# Side-chain replacements in an antibody Fv against HisH

The surface this antibody covers on HisH, a subunit of bacterial imidazole glycerol phosphate synthase, centers on a short, exposed strand. Beside it lie helices with nonpolar side chains, and around it run loops carrying both acidic and basic residues.

Target sequence: MTVIIDTGCANLASVRFAFERLGAPAHISADADTILSAERVILPGVGSAQAAMVQLEQRGLLPVLPRIEQPLLGICLGMQLLGERSDEGNTTLPGLLPFTTERLKVGDQPLPHMGWNTLEPVDHPLFAGIRKGDYVYFVHSYGVACSDLTLARCDYGQPFSASVGRGNIMGVQFHPERSGAVGARILKNFLEIPA

Starting heavy and light variable domains: VH: QVQLVQSGAEVKKPGASVKVSCKGSGYDSNVALIHWVRQAPGQRLEWIGEIQIFTGRAKYNQKFKGRVTLTVDISASTAYMELSSLRSEDTAVYYCARQGIIISFDIWGQGTLVTVSS VL: DVVMTQSPLSLPVTPGEPASISCRSSQSLEDSDGDNFLNWYLQKPGQSPQLLIYGASNRFSGVPDRFSGSGSGTDFTLKISRVEAEDVGVYYCMQDLHKPWTFGQGTKVEIK

This is the structural model for those sequences.
Amino acid sequence: MTVIIDTGCANLASVRFAFERLGAPAHISADADTILSAERVILPGVGSAQAAMVQLEQRGLLPVLPRIEQPLLGICLGMQLLGERSDEGNTTLPGLLPFTTERLKVGDQPLPHMGWNTLEPVDHPLFAGIRKGDYVYFVHSYGVACSDLTLARCDYGQPFSASVGRGNIMGVQFHPERSGAVGARILKNFLEIPA
Amino acid sequence: QVQLVQSGAEVKKPGASVKVSCKGSGYDSNVALIHWVRQAPGQRLEWIGEIQIFTGRAKYNQKFKGRVTLTVDISASTAYMELSSLRSEDTAVYYCARQGIIISFDIWGQGTLVTVSS
Amino acid sequence: DVVMTQSPLSLPVTPGEPASISCRSSQSLEDSDGDNFLNWYLQKPGQSPQLLIYGASNRFSGVPDRFSGSGSGTDFTLKISRVEAEDVGVYYCMQDLHKPWTFGQGTKVEIK
């Protein structure tokens, strides 16, 4: 059973429908025991880092996140919430992975980075069957610099981490639930990572 | 109300180690970091390092790297700072302080005087 | 390391008069969003430091409105509109953007 964490700030329906289309229904919950007993966990997120952190605190979920030992996938803002800090709202984050989130430095290109763009994945199970140049959908103004945590790169004015991960913890900056066949394959790959 | 209560004053010889504790009442936020800061007599406050309570990940001021170790015991709601190879210039009041979601050092411990003398 | 420089280092004041403390950093304290990472603390005699101002200009809960902070980039100011006897102590600025986090020298405010 896959559990989608009810963060209070996210559009949960799109993520749930994406799993329904894969034949792997997901349960939405803010209950700690339900989350910690699930086979796999999704941390969704849209909106500001500060607002999301306040909601996680109010829902008693901040102590739960570090206890998740199952495969965990953060989506969009949910990826950024895995880090230590975000420049968005000067927000301290749970620190599951050692990265910071910064406003993208894109010169004359517009923010948010909105639209379809390409991936350059590393050899990792999350990206099985995904090739350099495959398109996914982005909408974000903040991003994570490339590092040894990077599972996939993307360029928009500068390179940034389209995906990060280490151990059981993974994140994607794009919206796989809105990324057509490529996004669906990435979610299927997540479902196939051993618990 | 959250409070940080530190262990008592210590007197040490040069070359020894000291371990200062910082116990939090209501000390259970997984986002909160505990920082350590010292103040030598007549000198400015000096940042030693930080530890993320739940993950145990620490970062250190390079000035102290190799001599300082930060740890946390979550079940006891207590953070620790251990400083080794003490010198007379390490004589200071050592503070722990909390970092919240946005605000740094909104809560401070009462301080622990460490005196290093031969 | 970011060097924080306070001025003046000693500030004798008459109660009821204004006071102003300057803090300058060797590097910009603005993040990628333009927010400033500068805090002000007061250490009263025999006490731990206490927070007054965070983010350059935000008054912490419970701090009297006679305290205000301003500035951006590398230049910051703490103002006390009407100094009271309880305001004596050492005032520190601190930057929390660049590790290691660093403090100013302190400004001792005392009643003349």

All structures and binding changes here come from computation, not measurement. Numbering is sequential along each chain and follows no antibody scheme. Residues marked heavy or light belong to the antibody.

In the starting model, CDR-H3 lies against target Thr92, CDR-H2 reaches target Glu84, and CDR-L1 sits by target Asp87 and Arg103. Each candidate is built from the best design so far, initially this one, and compared with it.

## Heavy N30F/G100Y

Judged against the starting design, this variant's predicted hold on the target is looser. Heavy Asn30 in CDR-H1 only grazes target Leu62, while heavy Gly100 in CDR-H3 hydrogen-bonds through its backbone to target Thr92.

The variant cannot be placed reliably, so its new contacts are unknown. A tyrosine may crowd a spot where glycine lets the backbone approach closely, but the phenylalanine could also be responsible. Neither replacement is kept.

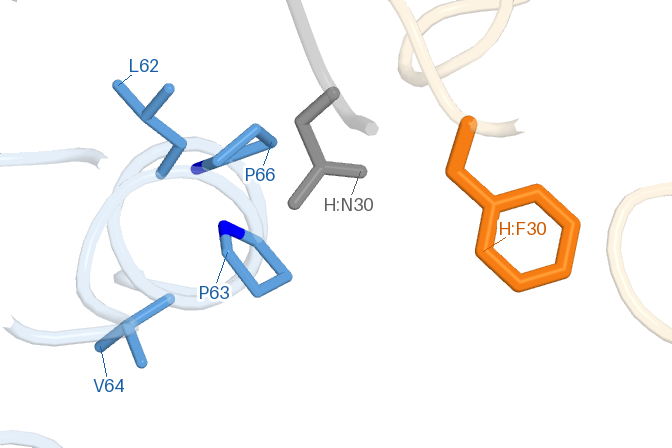
Heavy N30F is laid onto the earlier pose near target Leu62, Pro63 and Pro66, with the old side chain gray, the new one orange and target residues blue. Only one of the repeated predictions is pictured each time, with dashes for its possible hydrogen bonds; a bond that most other predictions lack is treated as absent in the text.

## Heavy I101Q / light S32R

This candidate comes out with a large loss in predicted affinity. Beforehand, heavy Ile101 in CDR-H3 rests against target Met53 and makes backbone hydrogen bonds to target Thr92. Light Ser32 in CDR-L1 hydrogen-bonds to target Asp87 and the backbone of target Arg103.

Again no trustworthy pose emerges. Glutamine may be too polar for the methionine contact, and arginine may be too long to bond where serine does. Both are dropped.

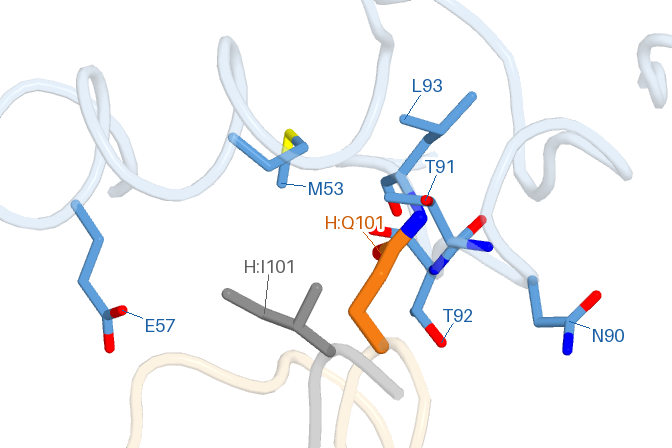
Heavy I101Q is laid onto the earlier pose beside target Met53, Glu57 and Thr92.

## Light D31N

The way I read the prediction, light D31N is a gain for binding. Light Asp31 in CDR-L1 presses against target Asp87, putting two negative charges together. Asparagine keeps that packing and adds a hydrogen bond to the same residue's backbone.

An amide has nearly the shape of a carboxylate, but it is neutral and can donate hydrogen bonds. Relief of repulsion is therefore a likely explanation, perhaps helped by the new bond. This becomes the best design so far.

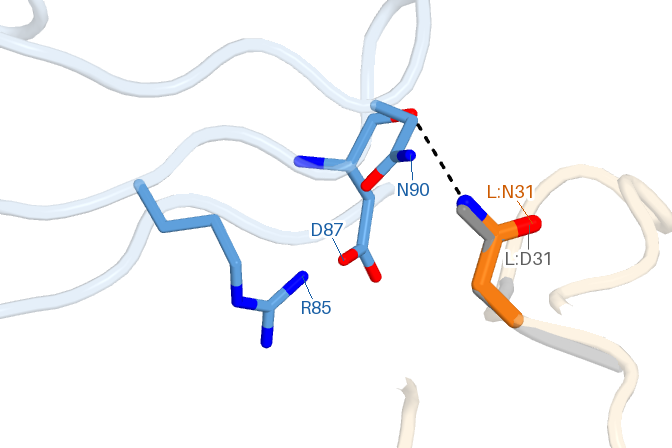
Light D31N is shown with target Arg85, Asp87 and Asn90.

## Heavy S29N/Q99L

This variant is expected to bind far more weakly than the best design so far. Heavy Ser29 in CDR-H1 merely skims target Glu57 and Leu62, whereas heavy Gln99 in CDR-H3 hydrogen-bonds to target Thr92.

Leucine's side chain cannot make that bond, which makes it my main suspect. That remains an inference, since the replacements come together and the variant's pose is uncertain. Neither goes forward.

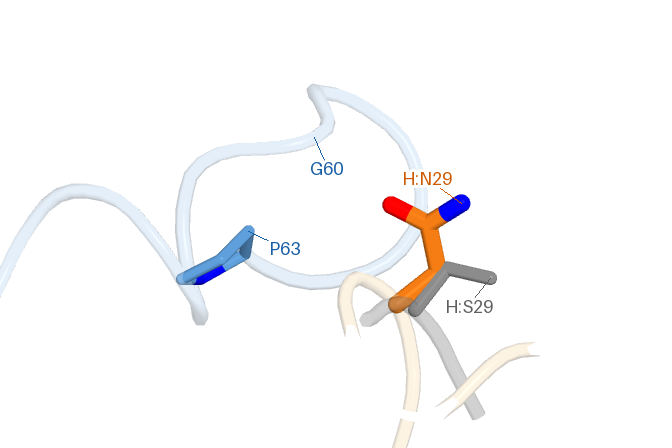
Heavy S29N is shown near target Gly60 and Pro63.

## Heavy S29R/Q52V

The computed outcome of this pair is a less stable complex. Heavy Arg29 stays as loosely associated with target Glu57 and Leu62 as the serine it replaces. In CDR-H2, heavy Gln52 hydrogen-bonds to the backbone of target Pro94, while valine hardly reaches that residue.

A short nonpolar side chain offers a backbone carbonyl no partner, so the missing bond plausibly accounts for the loss, though Q52V is not tested alone. The pair is set aside.

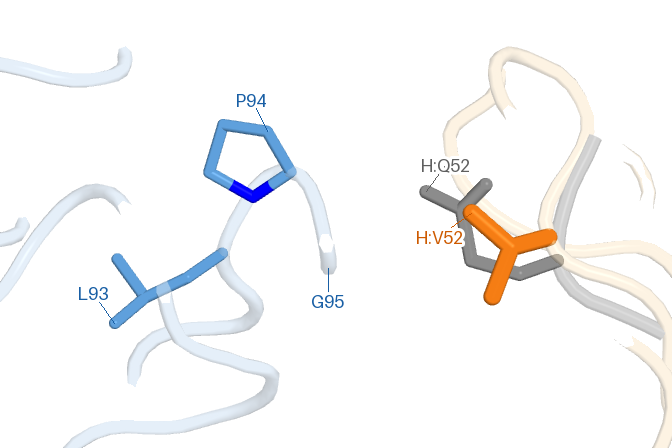
Heavy Q52V is shown with target Leu93, Pro94 and Gly95.

## Heavy T55I / light F37I

In this variant, modelled binding is far stronger than in the best design so far. Heavy Thr55 in CDR-H2 only brushes target Pro94, Gly95 and Leu96, but isoleucine settles against target Pro66 and Leu96. Light position 37 in CDR-L1 contacts target Asn90 as either phenylalanine or isoleucine. Elsewhere, heavy Asn30 gains contact with target Glu57, and light Ser32 with target Glu102.

Isoleucine keeps threonine's branching while trading its hydroxyl for more hydrocarbon, which should suit a proline and leucine patch. The credit still belongs to the pair, and both are carried forward.

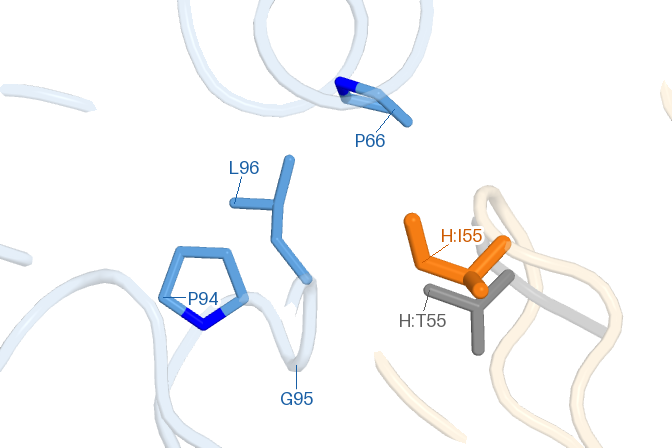
Heavy T55I is shown with target Pro66, Pro94, Gly95 and Leu96.

## Heavy R57H / light N31T

Against the best design so far, this candidate's predicted grip is looser. Heavy Arg57 in CDR-H2 forms a salt bridge with target Glu84 and a hydrogen bond to the backbone of target Gly95. Histidine, shorter and mostly neutral, makes neither.

Light Asn31, which by now simply packs against target Asp87, gives way to a threonine that does likewise. Heavy Phe54 also loses contact with target Pro66, and light Ser32 with target Glu102. Losing the arginine seems the likelier cause, and neither replacement stays.

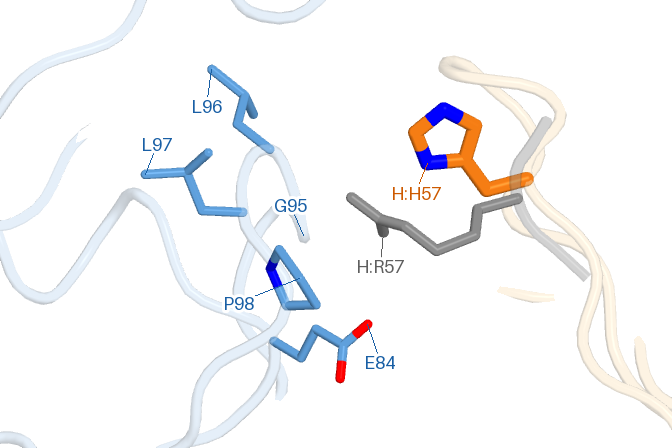
Heavy R57H is shown with target Glu84, Gly95 and Leu96.

## Heavy N30T / light D33N

Predicted affinity is essentially unchanged for this pair. Heavy Thr30 has less contact with target Glu57 than asparagine does. Light Asp33 in CDR-L1 has a salt bridge to target Arg103 that asparagine gives up, although it retains the hydrogen bond and packing with target Tyr142 and adds contact with target Asp87.

Perhaps removing a negative charge near target Asp87 offsets the lost bridge. The best design so far stands.

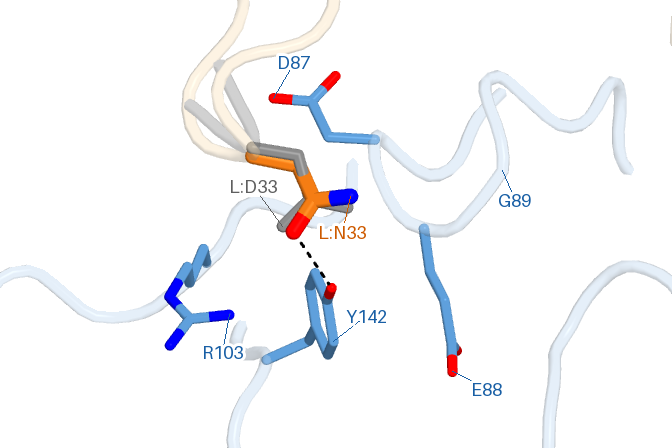
Light D33N is shown with target Asp87, Arg103 and Tyr142.

## Light I37L

As I see it, light I37L is a non-event for predicted binding. Leucine lies against target Asn90 just as isoleucine does, and light Asp33 picks up a contact with target Asp87. The position seems indifferent to where this side chain branches, and isoleucine stays.

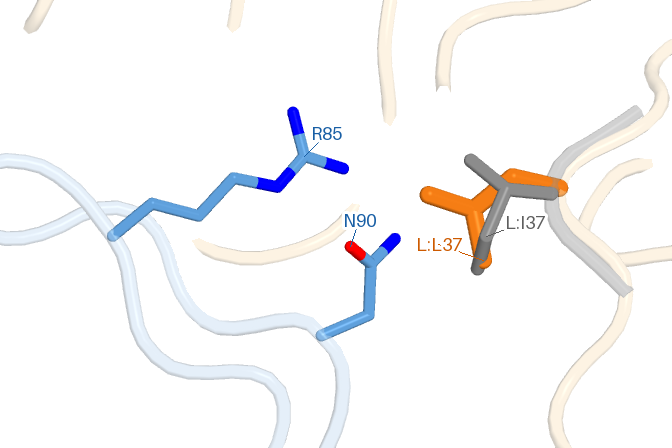
Light I37L is shown with target Arg85 and Asn90.

## Heavy I101D

The heavy I101D variant is expected to show far weaker binding than the best design so far. The backbone hydrogen bonds to target Thr92 survive, but the packing against target Met53 disappears, and the new carboxylate sits close to target Glu57.

This lone replacement shows that preserving the backbone bonds is not enough. The penalty probably combines lost nonpolar contact with charge repulsion, and the first of those could also apply to the earlier glutamine. Isoleucine is retained.

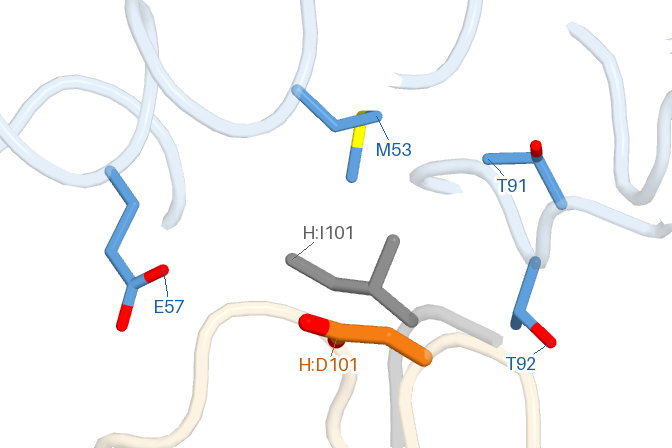
Heavy I101D is shown with target Met53, Glu57 and Thr92.

## Heavy N30S / light I37L

The computed outcome here leaves the complex about as stable as before. Heavy Asn30 leans on target Glu57, whereas serine only grazes target Glu57 and Leu62. Light Leu37 again keeps the contact with target Asn90, and light Asp33 again gains one with target Asp87.

Since light I37L alone makes little difference, the packing at heavy position 30 appears to be worth little. Neither replacement is adopted.

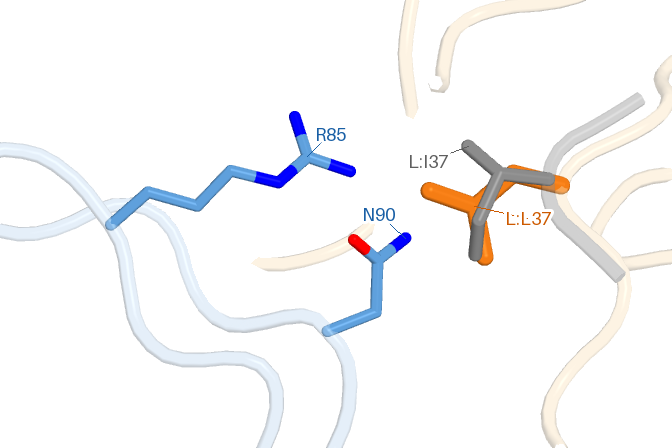
Light I37L is drawn beside target Arg85 and Asn90.

## Heavy A32Q/I102Y

In this variant, modelled binding is about as strong as in the best design so far. Heavy Ala32 in CDR-H1 scarcely reaches target Thr92, while glutamine rests against it. Heavy Tyr102 in CDR-H3 takes over isoleucine's contact with target Gln50. Heavy Ile101 also gains target Val54 as a partner, and light Asp33 gains target Asp87.

The contacts do not explain why this extra packing brings no benefit. The pair is not kept.

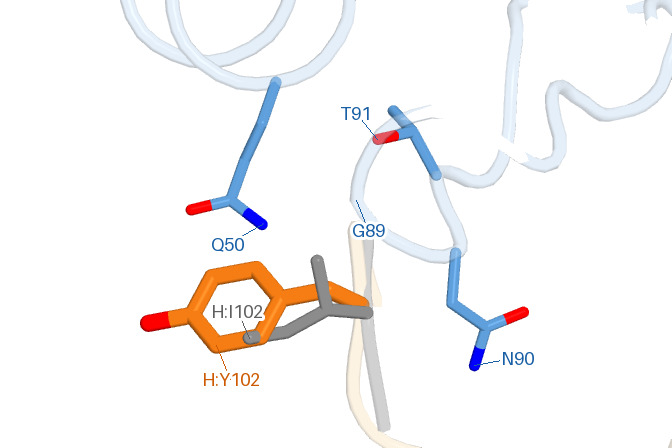
Heavy I102Y is shown with target Gln50, Asn90 and Thr91.

## Heavy S29R/N30K

Compared with the best design so far, the predicted hold is neither firmer nor looser. Heavy Ser29 skims target Glu57, and arginine adds only glancing contact with target Leu62 and Pro63. Heavy Lys30 lies against target Glu57 as asparagine does.

Neither positive charge forms a salt bridge with that glutamate, possibly because both remain well solvated at the rim. Both are left behind.

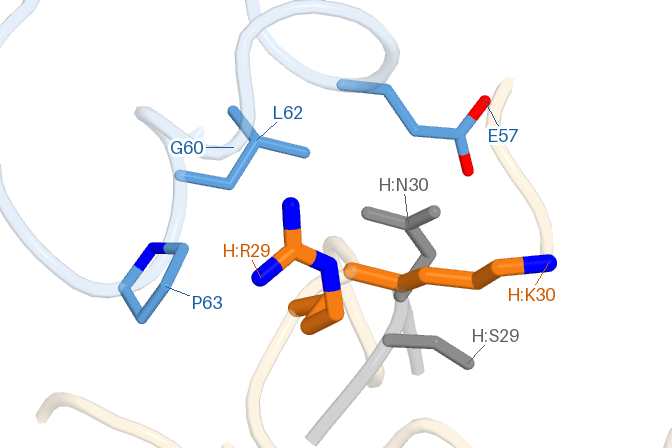
Heavy S29R/N30K is shown with target Glu57, Leu62 and Pro63.

## Heavy Q52R / light D96N

This candidate registers a gain in predicted affinity. In the best design so far, heavy Gln52 no longer shows its earlier hydrogen bond and only brushes target Glu84 and Gly95. Arginine packs against both and hydrogen-bonds to the backbones of target Glu84, Leu93 and Pro94. In CDR-L3, light Asp96 has no consistent target contact, and asparagine just reaches target Arg85.

Nearby, heavy Ile55 gains contact with target Gly95, heavy Ile101 with target Val54, and heavy Ile103 with target Arg85, while heavy Phe54 loses target Pro66.

Arginine's reach and multiple donors suit a cluster of backbone carbonyls, which would also fit the loss seen in the valine candidate. A contribution from light D96N cannot be excluded, and both are kept.

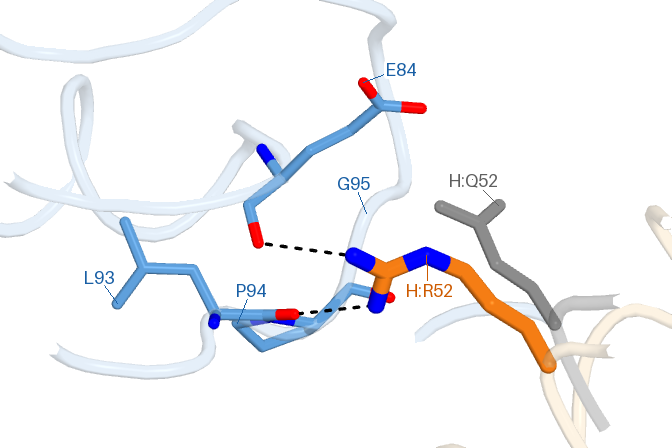
Heavy Q52R is shown with target Glu84, Leu93, Pro94 and Gly95.

## Heavy Q52R/T55I with light D31N/F37I/D96N

The best design overall carries these five replacements. It is predicted to bind far better than the start, and its interface is modelled with confidence.

Final sequence: VH: QVQLVQSGAEVKKPGASVKVSCKGSGYDSNVALIHWVRQAPGQRLEWIGEIRIFIGRAKYNQKFKGRVTLTVDISASTAYMELSSLRSEDTAVYYCARQGIIISFDIWGQGTLVTVSS VL: DVVMTQSPLSLPVTPGEPASISCRSSQSLENSDGDNILNWYLQKPGQSPQLLIYGASNRFSGVPDRFSGSGSGTDFTLKISRVEAEDVGVYYCMQNLHKPWTFGQGTKVEIK

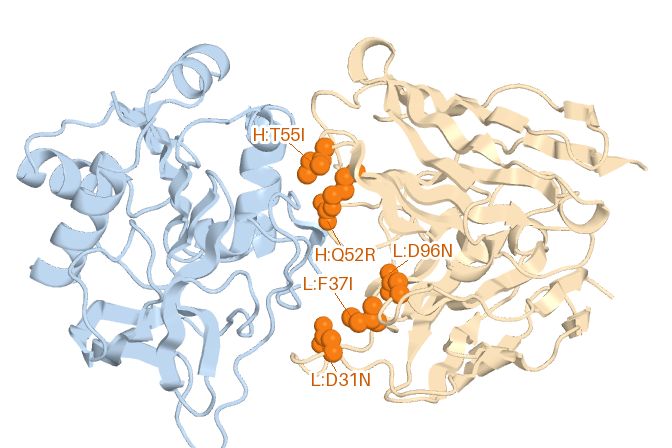
The whole final complex shows the target in pale blue and the antibody in pale orange, with side chains that differ from the start as orange spheres.

## What this surface wants from a binder

The predictions favor a CDR-H3 held closely against target Thr92, with a hydrogen-bonding glutamine at heavy 99, glycine at heavy 100, and a nonpolar isoleucine at heavy 101 covering target Met53 and Val54. Heavy Ile103 extends the backbone pairing to target Asn90.

In CDR-H2, they favor long, positively charged donors: heavy Arg52 for the target backbone, and heavy Arg57, alongside the untested heavy Lys59, for target Glu84. Nonpolar heavy Ile55 suits target Pro66. On the light chain, they favor neutral Asn31 and small, polar Ser32 beside target Asp87, with isoleucine or leucine at position 37. Several of these preferences rest on paired replacements.

Heavy positions 29, 30, 32 and 102 accept some changes without predicted gain. The clearest thing to avoid is negative charge facing target Glu57 or Asp87. More tentatively, the predictions argue against bulk at heavy 100 or light 32, and against side chains that give up the hydrogen bonds at heavy 52, 57 and 99.